User: Here is the target, a bacterial protein containing the LigA subunit domain of the extradiol ring-cleavage dioxygenase LigAB: MSQYQLSRLLRDIARDAETARRCHTELPAVLENYNLDEAEKDAVKNWSIPALYDMGINPLLLLTSSMAMGTDIRAYSAALKEKRSS

And the starting nanobody: QVQLVESGGGLVQAGGSLRLSCAASGRTSSINVMGWFRQAPGKEREIVGAIDISDGFAYYADSVRGRVTISRDYAQNTVYLQMNSLKPEDTAVYYCAALVPVNYPGESYKVYRYYWGQGTQVTVSS

Predicted starting complex, target first:
Amino acid sequence: MSQYQLSRLLRDIARDAETARRCHTELPAVLENYNLDEAEKDAVKNWSIPALYDMGINPLLLLTSSMAMGTDIRAYSAALKEKRSS
Amino acid sequence: QVQLVESGGGLVQAGGSLRLSCAASGRTSSINVMGWFRQAPGKEREIVGAIDISDGFAYYADSVRGRVTISRDYAQNTVYLQMNSLKPEDTAVYYCAALVPVNYPGESYKVYRYYWGQGTQVTVSS
């Protein structure tokens, strides 16, 4: 059970640009500090906003970590809009 | 380095309106997104909305959609949050945030750093 751990990772990303950078350049090393299952690791590796949303990540946390990782706010809005309409 | 100062908070009756301001100073030309967040006592901070500085696209949280508008004033590097139909549940400290890109030599990806203001209190009485 690692939803708490996934949320902790996303909080660290949102508050620390160096952590966000390391998620782009050395993600496996970053993930060693978190107890995530394989689905969670895949969602982070691909930065799949729909998958992270389906895992129950708090909407504020999903937004702030996605922005910190470089996600365009328009793309973020579109990804969530499709979840609502499907 | 970016500094953000919120203002315009105060006490307002339920059903009323209030306009918050966030003045940015420092290296403001690098700001890509500005946003409004809030935190009620004993609760986690939550998103109110955000605006892309380059084109004015605004995103609003579902809990406030239809009741708030984010706007900007280019000349003063200021972002506003207009809040209408206020409810006691809107009572919180409201924070402004700005996203500034962090450049890493030789890489094509982008990451952003958040800068936060100190907050302004909004209290909505019944």
């Amino acid at each position: 059970m690692s939803q708490y751990q996934l949320s902790r990772l996303l909080r660290d990303i949102a508050r620390d640009a160096e952590t966000a950078r390391r998620c782009h350049t050395e993600l496996p090393a970053v993930l060693e500090n978190y107890n995530l299952d394989e689905a969670e690791k895949d969602a982070v590796k691909n930065w799949s906003i729909p998958a992270l949303y389906d895992m129950g990540i708090n909407p504020l946390l999903l937004l702030t970590s996605s922005m910190a990782m470089g996600t365009d706010i328009r793309a973020y809005s579109a990804a969530l809009k499709e979840k609502r309409s499907s | 380095q970016v500094q953000l100062v919120e203002s315009g908070g105060g006490l307002v009756q339920a059903g009323g309106s209030l306009r918050l301001s966030c003045a940015a100073s420092g290296r403001t030309s690098s700001i890509n997104v500005m946003g409004w967040f809030r935190q009620a006592p004993g609760k986690e901070r939550e998103i109110v909305g955000a605006i892309d500085i380059s084109d004015g696209f605004a995103y609003y949280a579902d809990s406030v959609r239809g009741r708030v508008t984010i706007s900007r004033d280019y000349a003063q590097n200021t972002v506003y949050l207009q809040m209408n139909s206020l409810k006691p549940e809107d009572t919180a400290v409201y924070y402004c945030a700005a996203l500034v890109p962090v450049n890493y030599p030789g890489e094509s990806y982008k990451v952003y750093r958040y800068y936060w203001g100190q907050g302004t209190q909004v209290t909505v009485s019944s």

What does the site look like?

Advisor: It is mostly helical. The binder's CDR3 lies against target A20, R21, H24 and T25, and against T64, M67, A68 and loop residue G70. CDR2 meets target I73, R74, Y76 and S77, while the framework covers L60 and L63. Numbering runs sequentially along each chain, without an antibody scheme. All structures and binding outcomes here are predictions from modelled interfaces, not measurements.

User: Claim: the variant with F57V, Y104K and R113F binds better than the starting design. Agree or disagree?

Advisor: Disagree; it is predicted to bind far worse. In CDR2, F57 rests on target I73, R74 and S77. In CDR3, Y104 lies against target R21 and R113 grazes A17. Valine covers less surface and lysine brings like charge toward R21, but the variant has no reliable pose, and the three effects can't be separated.

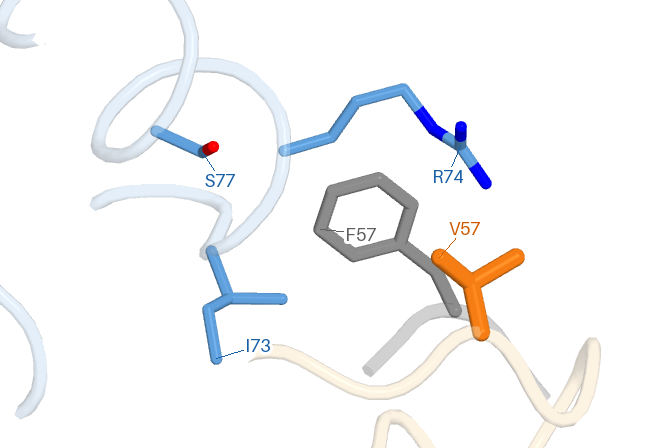
F57V laid onto the earlier pose near target I73, R74 and S77, with the old side chain gray, the new one orange and target residues blue. Each close-up shows one of several predicted models, with close polar atoms joined by dashes; the text goes by what most predictions agree on, which may be fewer bonds.

User: Up, down or flat: binding after L99A and Y112L?

Advisor: Far down, in the prediction. Both sit in CDR3, where L99 touches target M67, and Y112 touches G70 and makes a backbone hydrogen bond with A68. Shrinking both may remove too much packing, though no dependable pose emerges to show it.

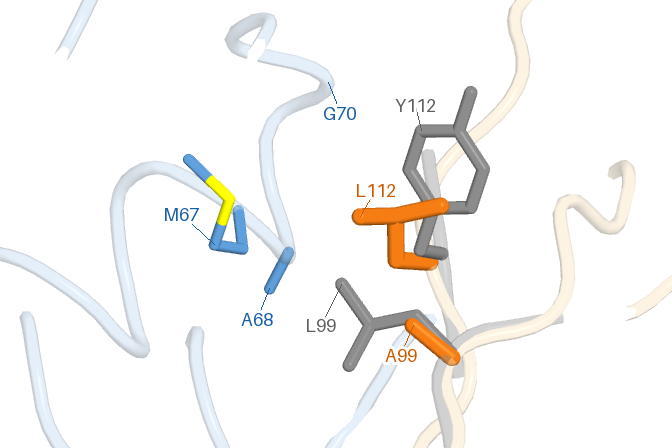
Y112L and L99A laid onto the earlier pose near target M67, A68 and G70.

User: Quick check on V102I, V111T and Y114R: gain, loss or wash?

Advisor: A large predicted loss. Of these CDR3 residues, V102 brushes target A17, V111 sits on A20, and Y114 covers T64 and A68. Polar or charged groups may suit those largely nonpolar surfaces poorly, but the placement is uncertain and no swap is isolated.

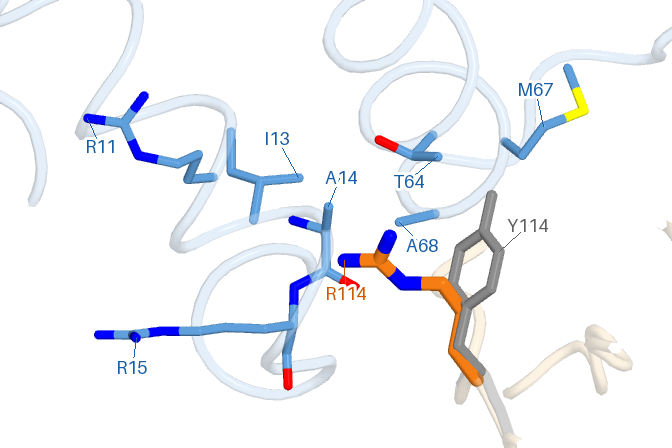
Y114R laid onto the earlier pose near target A14, T64, M67 and A68.

User: Can you tell me whether V111L alone weakens binding?

Advisor: Yes, it is predicted to be weaker. V111 fits against target A20, while the leucine variant can't be placed with confidence. Both side chains are hydrophobic, so the extra length or different branching is the likely problem.

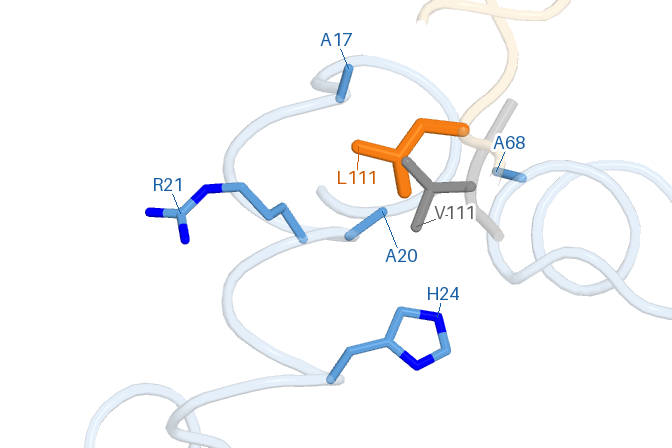
V111L with target A17, A20, R21, H24 and A68.

User: Does Y114I make this a weaker binder?

Advisor: No, a stronger one by prediction, and it becomes the best design so far. Y114 contacts target T64 and A68 and hydrogen-bonds to the T64 backbone, while isoleucine keeps only the T64 packing. Lost contacts don't explain a gain, but a compact aliphatic side chain may settle against this helix more easily than a ring.

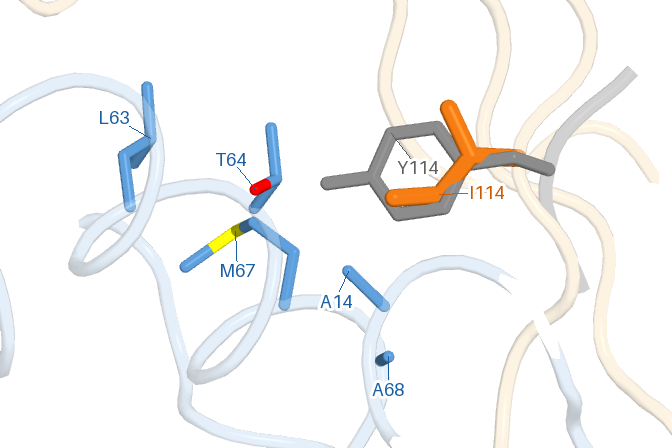
Y114I with target T64, M67 and A68.

User: With Y114I carried forward, is binding preserved in the Y112L variant?

Advisor: No, predicted binding is reduced. Leucine keeps tyrosine's contact with target M67 and the backbone hydrogen bond with A68, but loses G70. Binder F37 picks up target T64 without making up the difference. Glycine leaves the target's backbone exposed, and a flat ring probably covers it better.

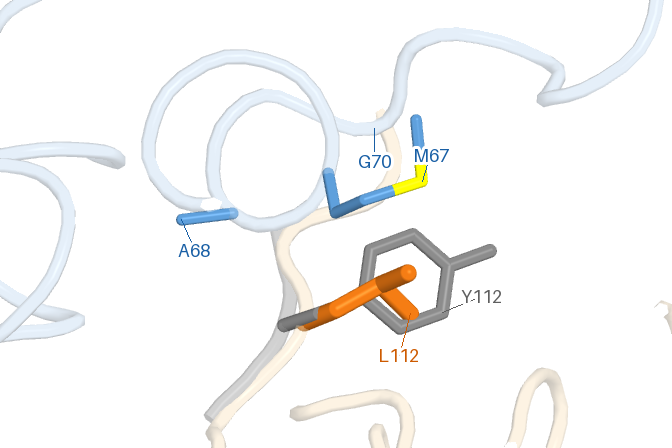
Y112L with target M67, A68 and G70.

User: Claim: the Y104R variant binds better than the best design so far. Agree or disagree?

Advisor: Disagree; it is expected to bind worse. In the best design so far, Y104 hydrogen-bonds to target E18 and lies against R21. Arginine forms a salt bridge with E18 but puts positive charge beside R21. Binder E107 gains a salt bridge to R21, and V102 a backbone hydrogen bond to it, though V102 leaves target A17. Repulsion and lost packing may outweigh the new bonds.

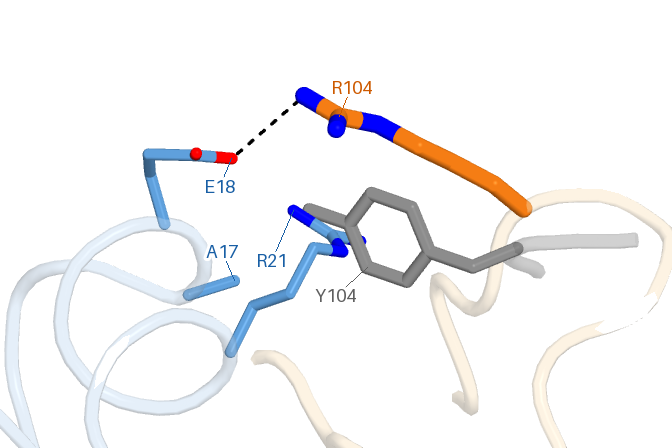
Y104R with target A17, E18 and R21.

User: Up, down or flat after F57Y, L99I and Y104N?

Advisor: Sharply down, as computed. The swaps add a hydroxyl near target I73 and R74, change the branching against M67, and shorten the side chain reaching E18 and R21. With no trustworthy pose, none can be singled out.

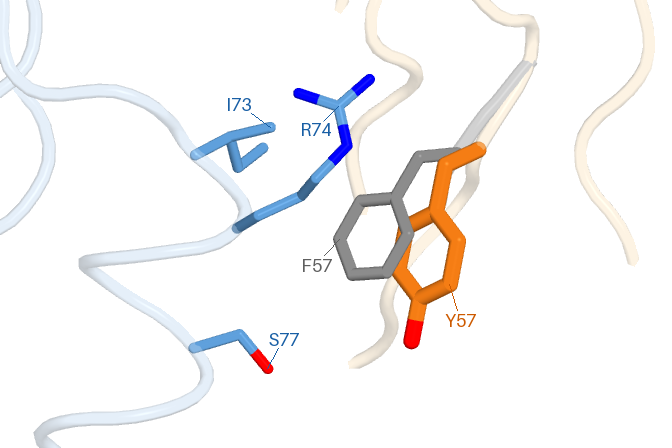
F57Y laid onto the earlier pose near target I73, R74 and S77.

User: L99I with V111L: gain, loss or wash?

Advisor: A heavy predicted loss, with no settled pose. L99 meets target M67, and V111 now nestles among A17, A20 and R21. V111L is already unfavorable alone in the starting design, so it plausibly contributes; the share of L99I is unclear.

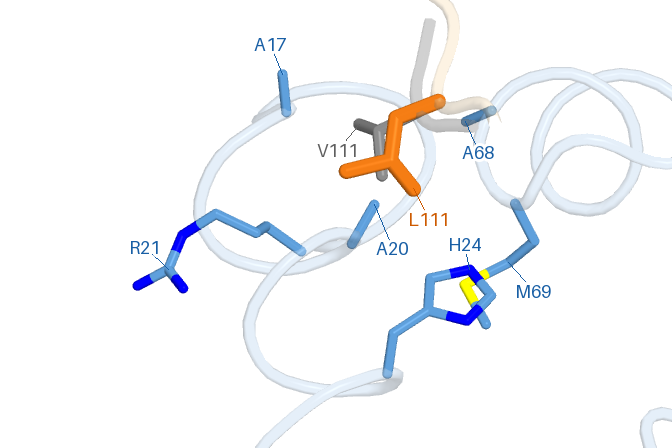
V111L with target A17, A20, R21 and H24.

User: Would pairing Y59S with V111L weaken binding?

Advisor: Yes, the prediction is much weaker. Y59 in CDR2 lies across target I73 and S77, which serine is probably too short to cover. The pose is unreliable, though, and V111L prevents a separate verdict on Y59S.

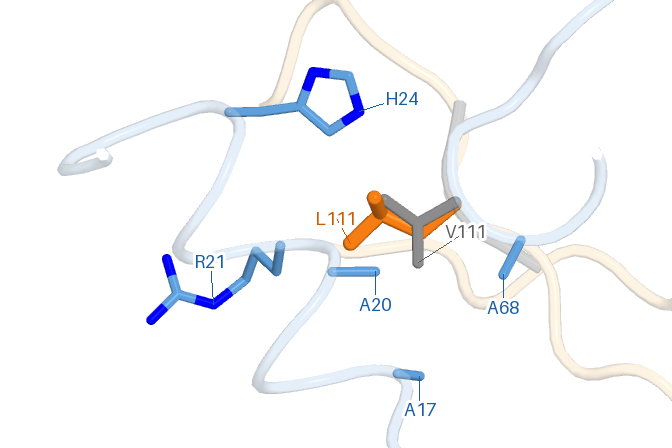
V111L beside target A17, A20, R21 and A68.

User: Does Y104Q make it a weaker binder?

Advisor: Yes, weaker in the model. Glutamine still touches target R21 but gives up tyrosine's hydrogen bond to E18. Binder V102 also loses target A17, as with Y104R, which suggests that these long, flexible replacements disturb nearby packing.

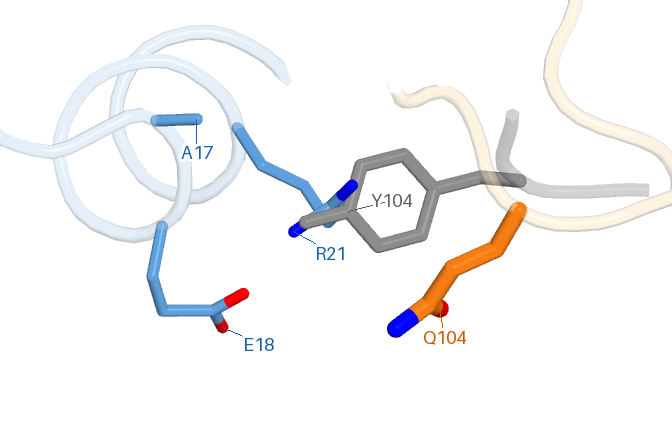
Y104Q with target A17, E18 and R21.

User: Is binding preserved with Y104L and Y112W?

Advisor: No, predicted binding drops steeply. Leucine can't hydrogen-bond to target E18, and tryptophan may be too bulky where Y112 meets M67, A68 and G70. Neither idea can be checked without a credible pose.

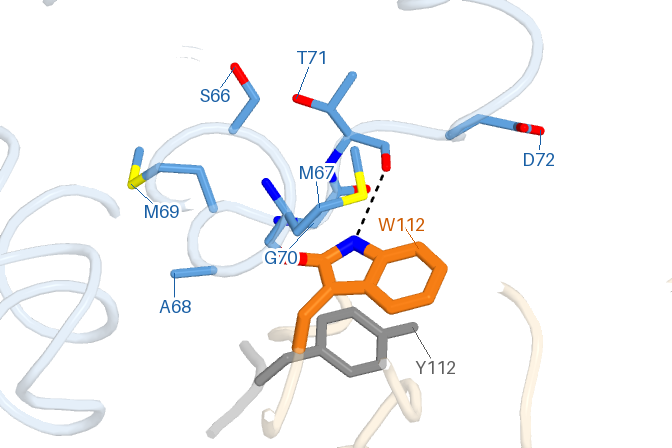
Y112W with target M67, A68 and G70.

User: Claim: A50S, L99M and E107N together improve on the best design so far. Agree or disagree?

Advisor: Disagree; computed binding is far worse. A50 in CDR2 and E107 in CDR3 only skim target I73 and T25, respectively, while L99 contacts M67. The variant adds a hydroxyl, a more flexible side chain and one fewer negative charge. Its pose is uncertain, and the old contacts don't explain so large a drop.

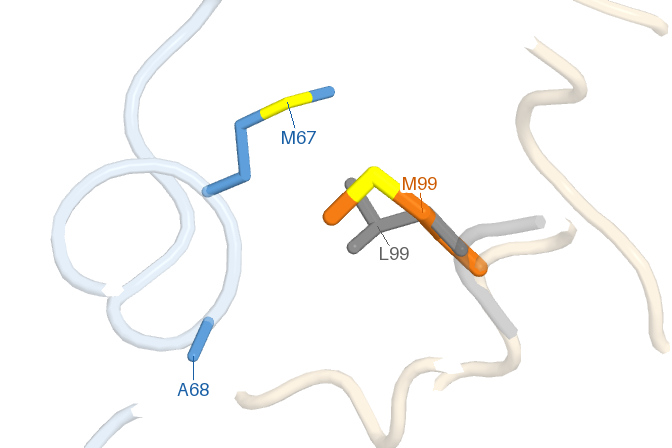
L99M with target M67 and A68.

User: Up, down or flat after Y104V, E107N and K110Q?

Advisor: Well down, by prediction, with no convincing pose. Valine can't keep Y104's bond to target E18. The other swaps neutralize CDR3 residues at the rim: E107 near target T25, and K110 near H24 and A68 through G70. Their separate effects are unknown.

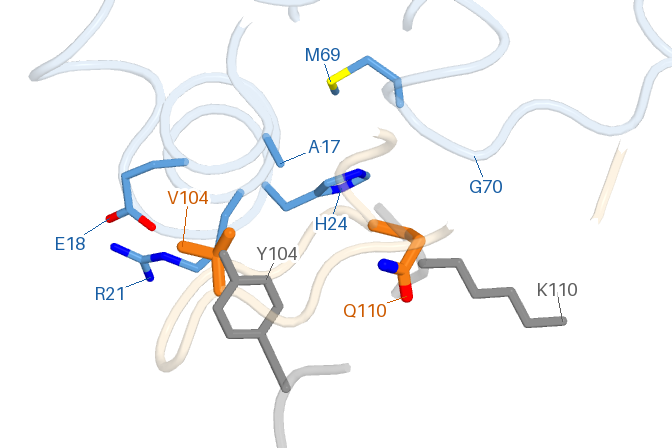
K110Q and Y104V laid onto the earlier pose near target E18, R21, H24 and G70.

User: V102K with K110I: gain, loss or wash?

Advisor: A large loss is predicted. V102K puts a charge where valine meets target A17, close to positive R21, and K110I makes a lightly contacting position hydrophobic. Either could be unfavorable, and no secure pose distinguishes them.

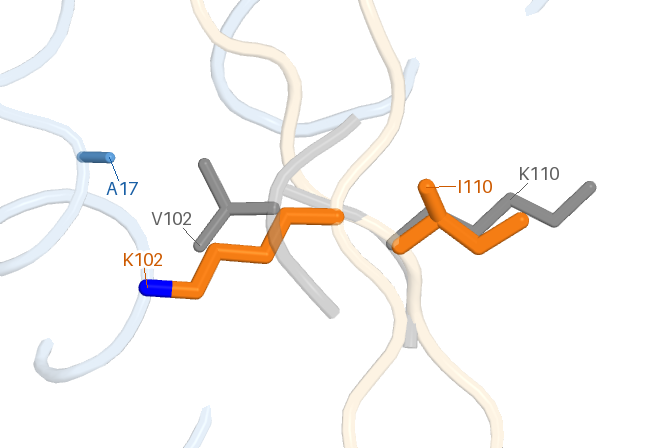
K110I and V102K, with target A17 drawn.

User: Can you say whether V111Y weakens binding?

Advisor: Yes, it is expected to be far weaker, and its placement is unresolved. Valine sits close against target A17, A20 and R21. Together with the leucine result, this suggests little room for anything larger.

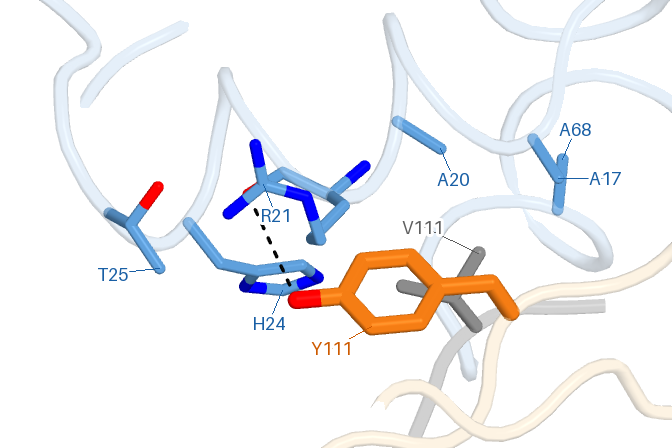
V111Y with target A17, A20, R21 and H24.

User: Do L99A and I114L make it a weaker binder?

Advisor: No, a stronger one in the prediction, and this becomes the best design so far. Alanine still touches target M67, and L114 extends from T64 onto M67 and A68. Binder V33 in CDR1 gains target M67 and I73, and framework F37 gains T64, although Y59 loses I73. A smaller residue 99 may let its neighbors close in, but the swaps share the credit. The earlier loss with L99A came alongside Y112L, with tyrosine still at 114.

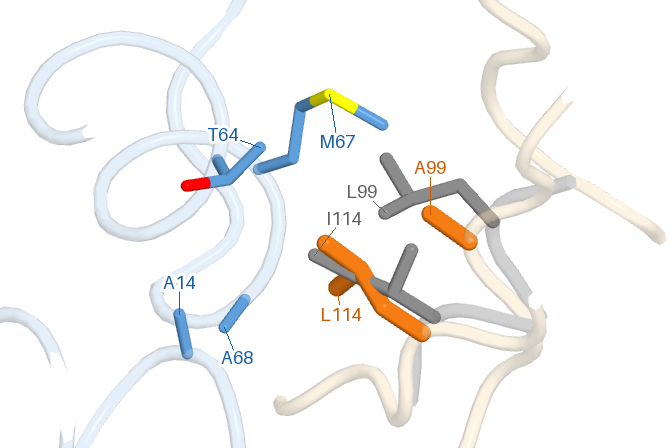
I114L and L99A with target T64, M67 and A68.

User: Building on that design, is binding preserved with F57Y, Y104G and L114I?

Advisor: Preserved and improved, as modelled, making this the best design so far. Y57 keeps the ring's contacts with target I73, R74 and S77 and adds a hydrogen bond to S77. I114 holds M67 and A68 but leaves T64. G104 gives up the E18 bond and hardly reaches R21, yet binder V102 and K110 gain backbone hydrogen bonds to target R21 and H24, respectively. Glycine may let CDR3 settle closer, though no swap is isolated.

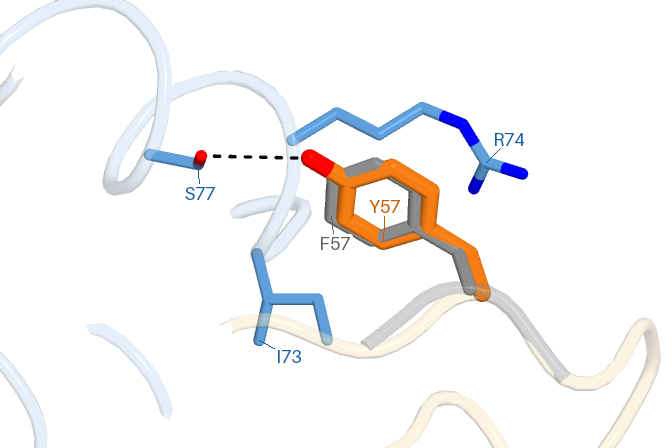
F57Y with target I73, R74 and S77.

User: Claim: adding K110Y gives a better binder. Agree or disagree?

Advisor: Disagree; predicted binding is far worse. K110 makes a backbone hydrogen bond to target H24, whereas Y110 touches Q3 in a different pose altogether. Tyrosine has the same backbone, so its side chain presumably disfavors the old arrangement.

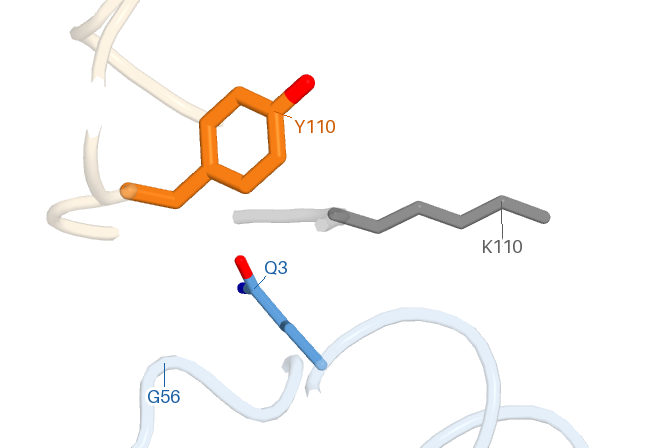
K110Y with target Q3 and G56, the old binder laid onto the new pose.

User: Which design comes out best overall?

Advisor: The one carrying F57Y, L99A, Y104G and Y114I. It has a confidently modelled interface and is predicted to bind far better than the start.

Its sequence: QVQLVESGGGLVQAGGSLRLSCAASGRTSSINVMGWFRQAPGKEREIVGAIDISDGYAYYADSVRGRVTISRDYAQNTVYLQMNSLKPEDTAVYYCAAAVPVNGPGESYKVYRIYWGQGTQVTVSS

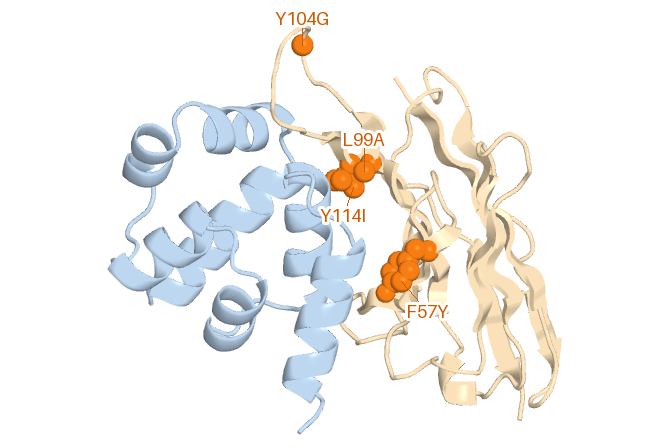
The whole final complex, target pale blue and binder pale orange, with side chains that differ from the start as orange spheres.

User: What does this target want from a binder?

Advisor: The predictions favor close nonpolar packing over target L60, L63, T64, M67 and A68. Framework F37, R45, I47 and W116 cover the first three, and V33, A99 and I114 meet M67. Binder position 114 prefers an aliphatic side chain to tyrosine, while alanine at 99 is supported only in combination.

They also favor valine at binder 111 against target A20, tyrosine at 112 over G70, and backbone hydrogen bonds to target R21, H24 and A68. Binder Y109 lies across R21, H24 and T25, and Y57 and Y59 cover the helix from I73 to S77. Acidic binder residues pair with the target's arginines: D52 and D55 with R74, D62 with R84, and E107 with R21, though none of those pairings is tested alone.

The swaps to avoid, by these predictions, are larger side chains at binder 111, leucine at 112, tyrosine at 110, and arginine or glutamine at 104, where glycine is accommodated alongside other changes.